# A nanobody against an Anaerolineae response regulator

A protein surface that mixes exposed hydrocarbon with charges and backbone groups poses a twofold problem: its partner must cover the nonpolar parts while replacing the hydrogen bonds that water made to the rest. Here that surface belonged to a response regulator transcription factor from an Anaerolineae bacterium, possibly a single domain of it, and the partner was a nanobody. All structures and effects described were computed, and none was measured.

Target sequence: MTNSPVIRVMIVDDHPQVRRGLGVFLELWDDFLFVGEADNGEKAVALVEELQPHVILMDLVMPVMDGVTATRIIRHNYPNVQIVVLTSTIDIEVIQEALDAGAKTYMLKNVTIDTMAKTIRSAASD

Starting nanobody: QVQLQESGGGTVQPGGSLKLSCSAAPESTVNIQLLGWFRQAPGQEREFVAGIIVEDGQAYYADSVKGRFTISRDNAMNAVYLQMNSVKAEDTAVYYCAAIRISRRGDSKNKIIYWGQGTQVTVSS

The predicted pose of the binder on its target:
Amino acid sequence: MTNSPVIRVMIVDDHPQVRRGLGVFLELWDDFLFVGEADNGEKAVALVEELQPHVILMDLVMPVMDGVTATRIIRHNYPNVQIVVLTSTIDIEVIQEALDAGAKTYMLKNVTIDTMAKTIRSAASD
Amino acid sequence: QVQLQESGGGTVQPGGSLKLSCSAAPESTVNIQLLGWFRQAPGQEREFVAGIIVEDGQAYYADSVKGRFTISRDNAMNAVYLQMNSVKAEDTAVYYCAAIRISRRGDSKNKIIYWGQGTQVTVSS
């Protein structure tokens, strides 16, 4: 077992099934640590300092505070935290809003676990 | 403590189908979060194929098998299955059932993988 750096991952999605499933699968790999979760953007913003994530998987459509707004706030206040949009829809304009707000990239919720891991690793790189 | 038994391996022609089964002793899946299949071809590392989350049945797949393989589970039989369709020569491997316990305390993670003995799948014309 190598002592590769551990990537701290936070998952923000208003569906508990998404958070729970992804969290379990991410910890299948030794280089990921699922450090926490939030069910809306407002809670995500409040938890970033405590959880110290390297990468946040951020859903866009959520109650209270959506993912674009949360992305903008987190990127402004925590420029070392990378955000990967996690979406169930291919709405290019909404995805572009999130990228303009500072998200590193996006991926669909139904991608393979290999693609998800690669995307997270790429976003954490630097 | 978790004992897994695979069955259903064998020889199949390219484009064909095969169904693998994995069963566990009744008490042995307590605190298991993920059940799944891995495979190992000669000279290769063991690689993930498909997994299913015990709590809610959500399935995940490797790139190489998505759209061709389907993982499913029978809670009553304490069994997990891998339906292999449209098989390719590259699918030739020993297939291992796995039960995975993951626990987390703060920033610490403990992962234990229980492996079956493996079942050979050979894709040959």

Residues are numbered sequentially along each chain, not by an antibody scheme. The site centred on a target helix bearing Gln17, Arg20, Gly21, Val24, Phe25, Glu27 and Leu28, with Ile113 nearby. Each candidate was made from the best design so far and compared with it.

## K109V

K109V, in the nanobody's CDR3, was predicted to diminish binding. Lys109 had lain against the target's Glu27 and hydrogen-bonded to the backbone of Glu27, Trp29 and Phe32. Valine has neither the reach nor the donor group for this. The candidate yielded no reliable model of the complex and was dropped.

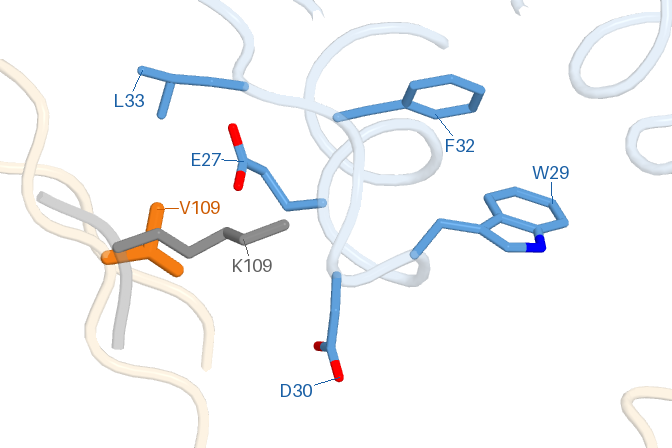
K109V near target Glu27, Trp29 and Phe32, with the old side chain gray, the new one orange and target residues blue. Here and below, any dashes link polar atoms that lie close in one sampled model; the discussion ignores those that don't recur across predictions.

## K109Y

The predicted effect of K109Y was strongly negative, and the binding arrangement was again uncertain. Tyrosine offers length and a hydroxyl, but a rigid ring probably could not imitate a flexible chain presenting an ammonium group to clustered backbone carbonyls. Lysine stayed.

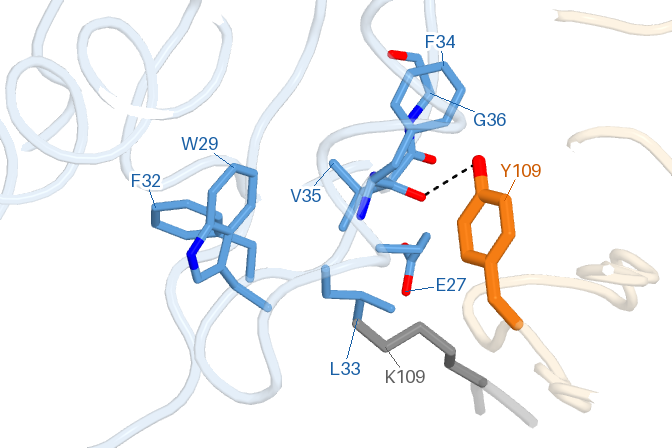
K109Y beside target Glu27, Trp29, Phe32 and Leu33.

## I52W

I52W, in CDR2, was expected to hurt. The nanobody's Ile52 had only grazed target Phe25, and the tryptophan candidate could not be placed with confidence, so contacts did not explain the result. Isoleucine was retained.

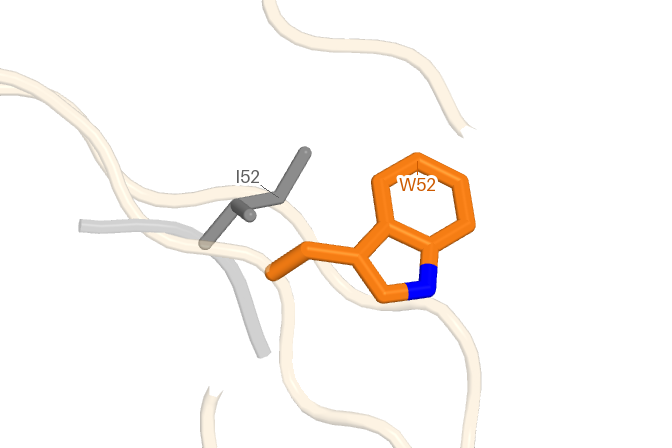
I52W, with no target residue close enough to be drawn.

## D56Y

D56Y was predicted to boost binding greatly. In CDR2, Asp56 had touched only the target's Gln17, whereas tyrosine lay against both Gln17 and Arg20. An aromatic face suits the hydrocarbon stems and flat polar ends of such side chains, which may explain the gain.

Elsewhere, nanobody Glu55 lost its salt bridge to Arg20, and nanobody Gln33 replaced Leu34 against target Val24. This candidate became the best design so far.

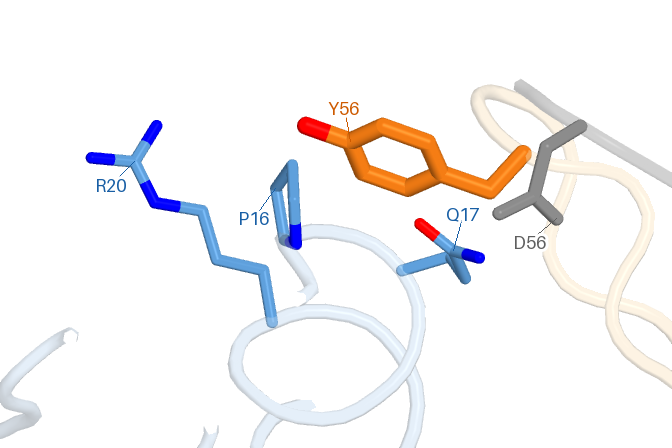
D56Y beside target Pro16, Gln17 and Arg20.

## R104N

For R104N, in CDR3, the predicted effect was negative. In the best design so far, Arg104 formed a salt bridge with target Glu27, rested on target Leu33 and hydrogen-bonded to the backbone of target Phe34. Asparagine kept that backbone bond but offered Glu27 only a neutral hydrogen bond and no longer reached Leu33. These losses may have outweighed small contact gains elsewhere, and the edit was set aside.

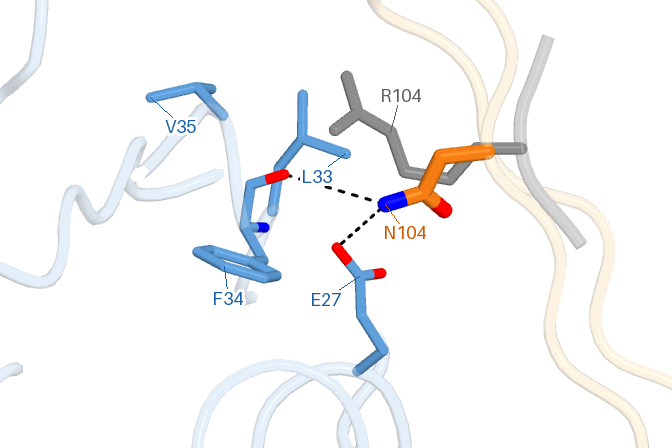
R104N beside target Glu27, Leu33 and Phe34.

## Q33A/G51S/R104P

Together, Q33A/G51S/R104P were expected to hurt badly, and no dependable complex emerged. The edits shortened the CDR1 residue touching target Val24, added a side chain near target Phe25 and removed the arginine paired with target Glu27. Their separate effects could not be resolved, and none was kept.

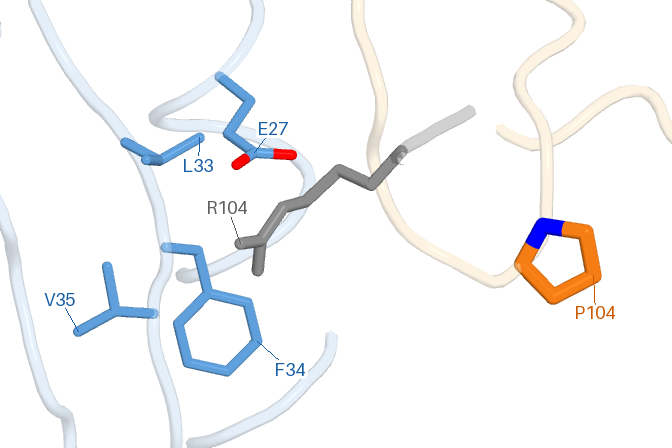
R104P, laid onto the earlier design's pose, near target Glu27, Leu33 and Phe34.

## Y60L

Y60L was predicted to diminish binding sharply. Tyr60 of CDR2 had spanned the target's Gly21, Leu22, Phe25 and Ile113 while hydrogen-bonding to the Leu22 backbone. Leucine retained only Ile113, and nanobody Phe48 also lost contact with target Phe25 and Leu28. Hydrophobicity alone seemed insufficient where a broad ring and a hydroxyl had fitted, so tyrosine remained.

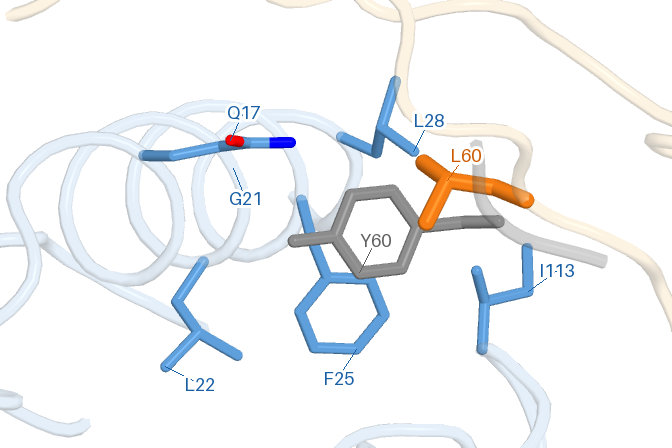
Y60L among target Gly21, Leu22, Phe25 and Ile113.

## Y56E

Y56E was expected to hurt. Glutamate touched the same target residues as tyrosine, Gln17 and Arg20, but formed no salt bridge with the arginine. Meanwhile nanobody Ile100 lost contact with target Leu28. The ring apparently served better than a complementary charge, and it was kept.

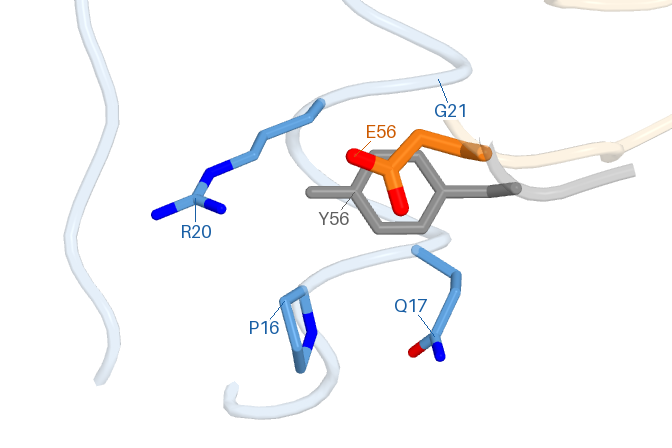
Y56E beside target Gln17 and Arg20.

## Y56M/R104H/K111I

The combination Y56M/R104H/K111I had a large negative predicted effect and was discarded. Methionine still met target Gln17 and Arg20, while histidine hydrogen-bonded to target Glu27 without arginine's salt bridge or its other contacts.

In CDR3, Lys111 had rested on target Leu28, bonded to its backbone and paired with target Asp30. Isoleucine merely brushed Glu27. Lost polar contacts were a plausible cause, but no single edit could be blamed.

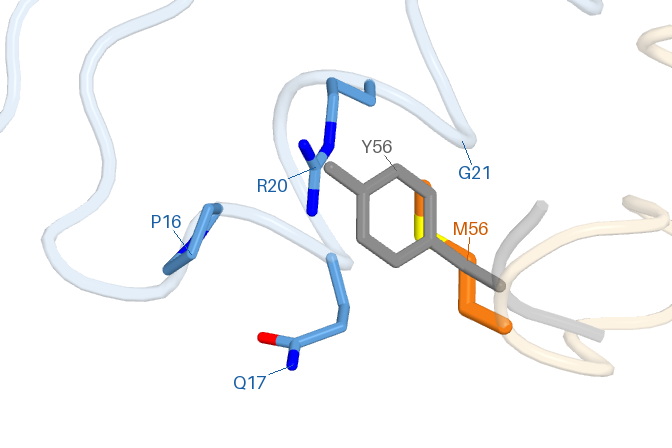
Y56M beside target Gln17 and Arg20.

## G51D

G51D, in CDR2, was predicted to diminish binding severely, and the candidate found no convincing placement. Gly51 had sat just within reach of the target's Phe25. Aspartate probably brought both bulk and a poorly solvated charge to a tight, nonpolar spot. Glycine stayed.

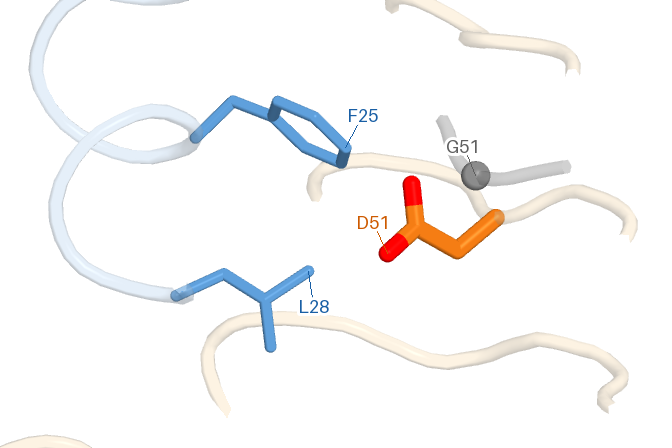
G51D near target Phe25 and Leu28.

## L34I/R104N/S108F

L34I/R104N/S108F was predicted to boost binding. In CDR1, nanobody Leu34 had touched target Phe25, and isoleucine reached Val24 as well. Asn104 kept only a hydrogen bond to target Glu27, and neither serine nor phenylalanine at CDR3 position 108 made a lasting contact.

Because R104N alone had been unfavorable, the benefit presumably came from its companions or from the combination. All three edits were carried into the new best design so far.

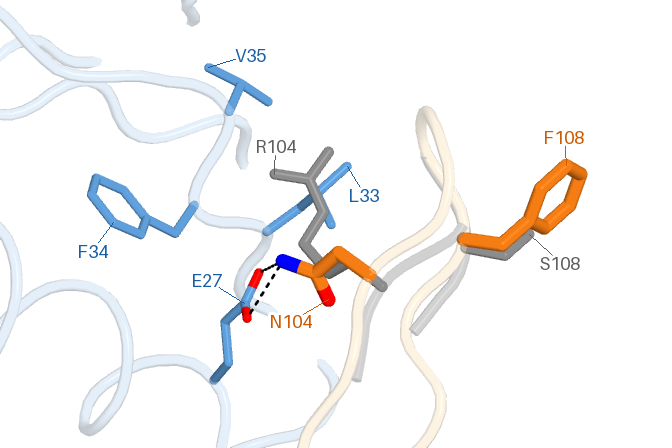
R104N and S108F, with target Glu27, Leu33, Phe34 and Val35.

## I53R

I53R was expected to hurt considerably, and it left the complex without a trustworthy model. Ile53 of CDR2 had packed against the target's Gly21 and Phe25. A long cation may have been hard to accommodate so close to the helix and to target Arg20. The edit was rejected.

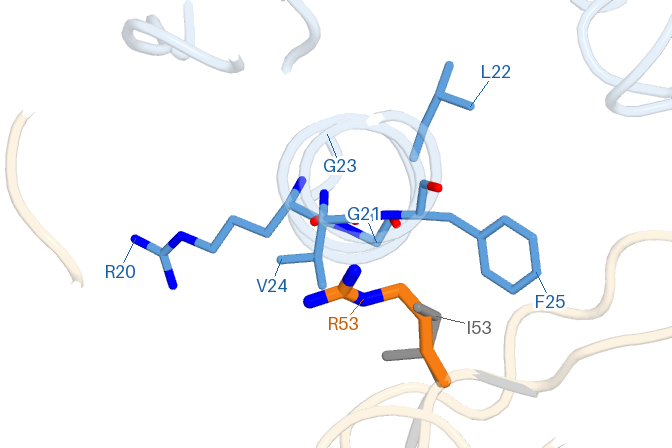
I53R, laid onto the earlier design's pose, near target Arg20, Gly21, Val24 and Phe25.

## D107E

The predicted effect of D107E, in CDR3, was essentially neutral. Both acids formed a salt bridge with the target's Arg8, although glutamate gave up aspartate's contact with target Leu33. The charge pair seemed to tolerate either length, and the best design so far kept Asp107.

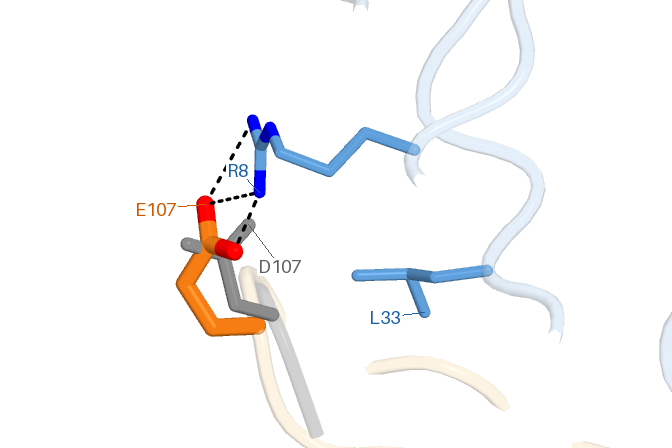
D107E beside target Arg8 and Leu33.

## I53Q

For I53Q, the predicted effect was positive. Glutamine retained the contact with target Gly21 and exchanged Phe25 for Val24. Nanobody Phe48 also reached target Trp29, and nanobody Gln58 reached target Gln17. Neutral, shorter than arginine and free of isoleucine's branch near the backbone, glutamine may have let the surfaces settle together. This became the best design so far.

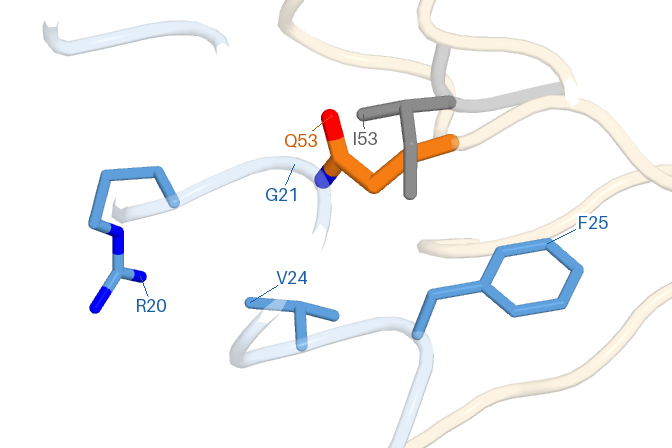
I53Q beside target Gly21, Val24 and Phe25.

## G51V

G51V was predicted to diminish binding markedly. Valine packed against target Phe25, which glycine had scarcely touched, and nanobody Ile34 and Gln53 gained contacts too. However, framework Phe48 lost target Phe25 and Leu28, and framework Phe38 lost Leu28. As with aspartate, a side chain here seemed to disturb the existing fit, so glycine was retained.

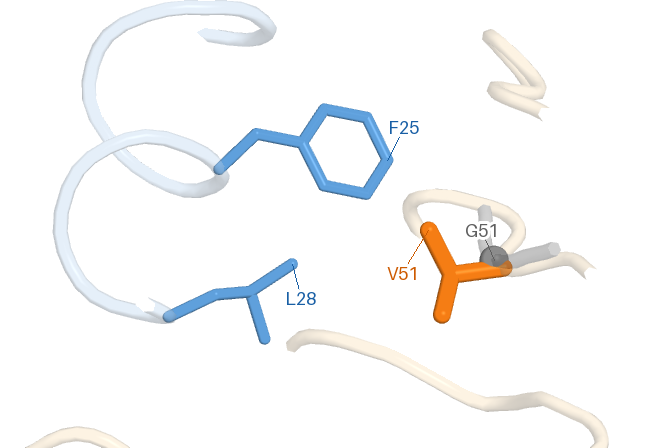
G51V near target Phe25 and Leu28.

## Y56K

Y56K was expected to hurt greatly, and no well-defined complex resulted. Tyr56 by then covered the target's Pro16, Gln17 and Arg20. Lysine removed the ring and would have put a positive charge beside the arginine, a likely double penalty. It was not adopted.

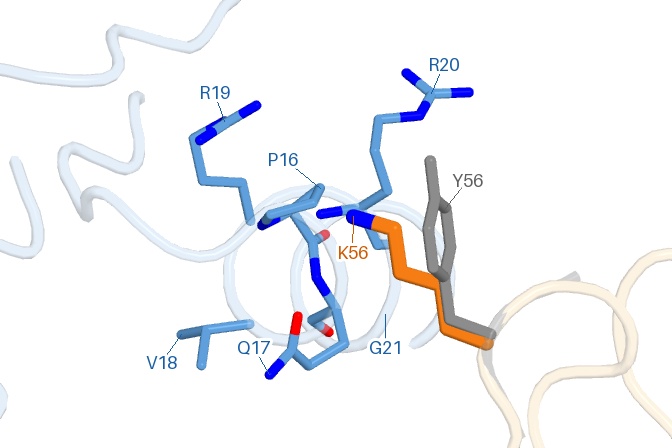
Y56K, laid onto the earlier design's pose, near target Pro16, Gln17 and Arg20.

## The assembled interface

The best design overall carried L34I/I53Q/D56Y/R104N/S108F. It was predicted to bind far better than the starting nanobody, with a confidently modelled interface.

Final nanobody: QVQLQESGGGTVQPGGSLKLSCSAAPESTVNIQILGWFRQAPGQEREFVAGIQVEYGQAYYADSVKGRFTISRDNAMNAVYLQMNSVKAEDTAVYYCAAIRISNRGDFKNKIIYWGQGTQVTVSS

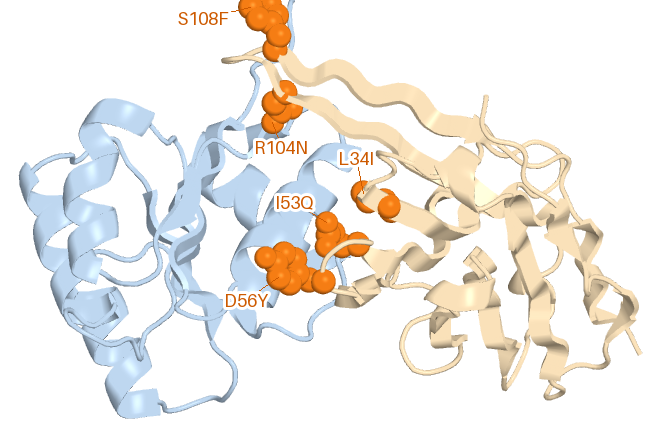
The final complex, with the target pale blue, the nanobody pale orange and side chains that differ from the start as orange spheres.

## What this target asks of a binder

The predictions favored aromatic cover for the helix: nanobody Tyr56 over target Pro16, Gln17 and Arg20, and nanobody Tyr60 across Gly21, Leu22, Phe25 and Ile113. The nanobody's Phe38, Phe48 and Ile34 completed the nonpolar packing around target Phe25 and Leu28. Between them, the models preferred glycine at nanobody position 51 and neutral glutamine at 53.

At the rim, the predictions favored nanobody Lys109 for the backbone around target Glu27 to Phe32, and accepted either acid at 107 opposite target Arg8. Nanobody Lys111 paired with target Asp30, while framework Tyr61, Asp63 and Lys66 hydrogen-bonded along target Asn110 to Thr115, though none of these was varied alone. Asparagine at nanobody position 104 was favored only in combination.

The changes to avoid, by these predictions, were a side chain at nanobody position 51, tryptophan at 52, a positive charge at 53 or 56, and the loss of either Tyr56, Tyr60 or Lys109.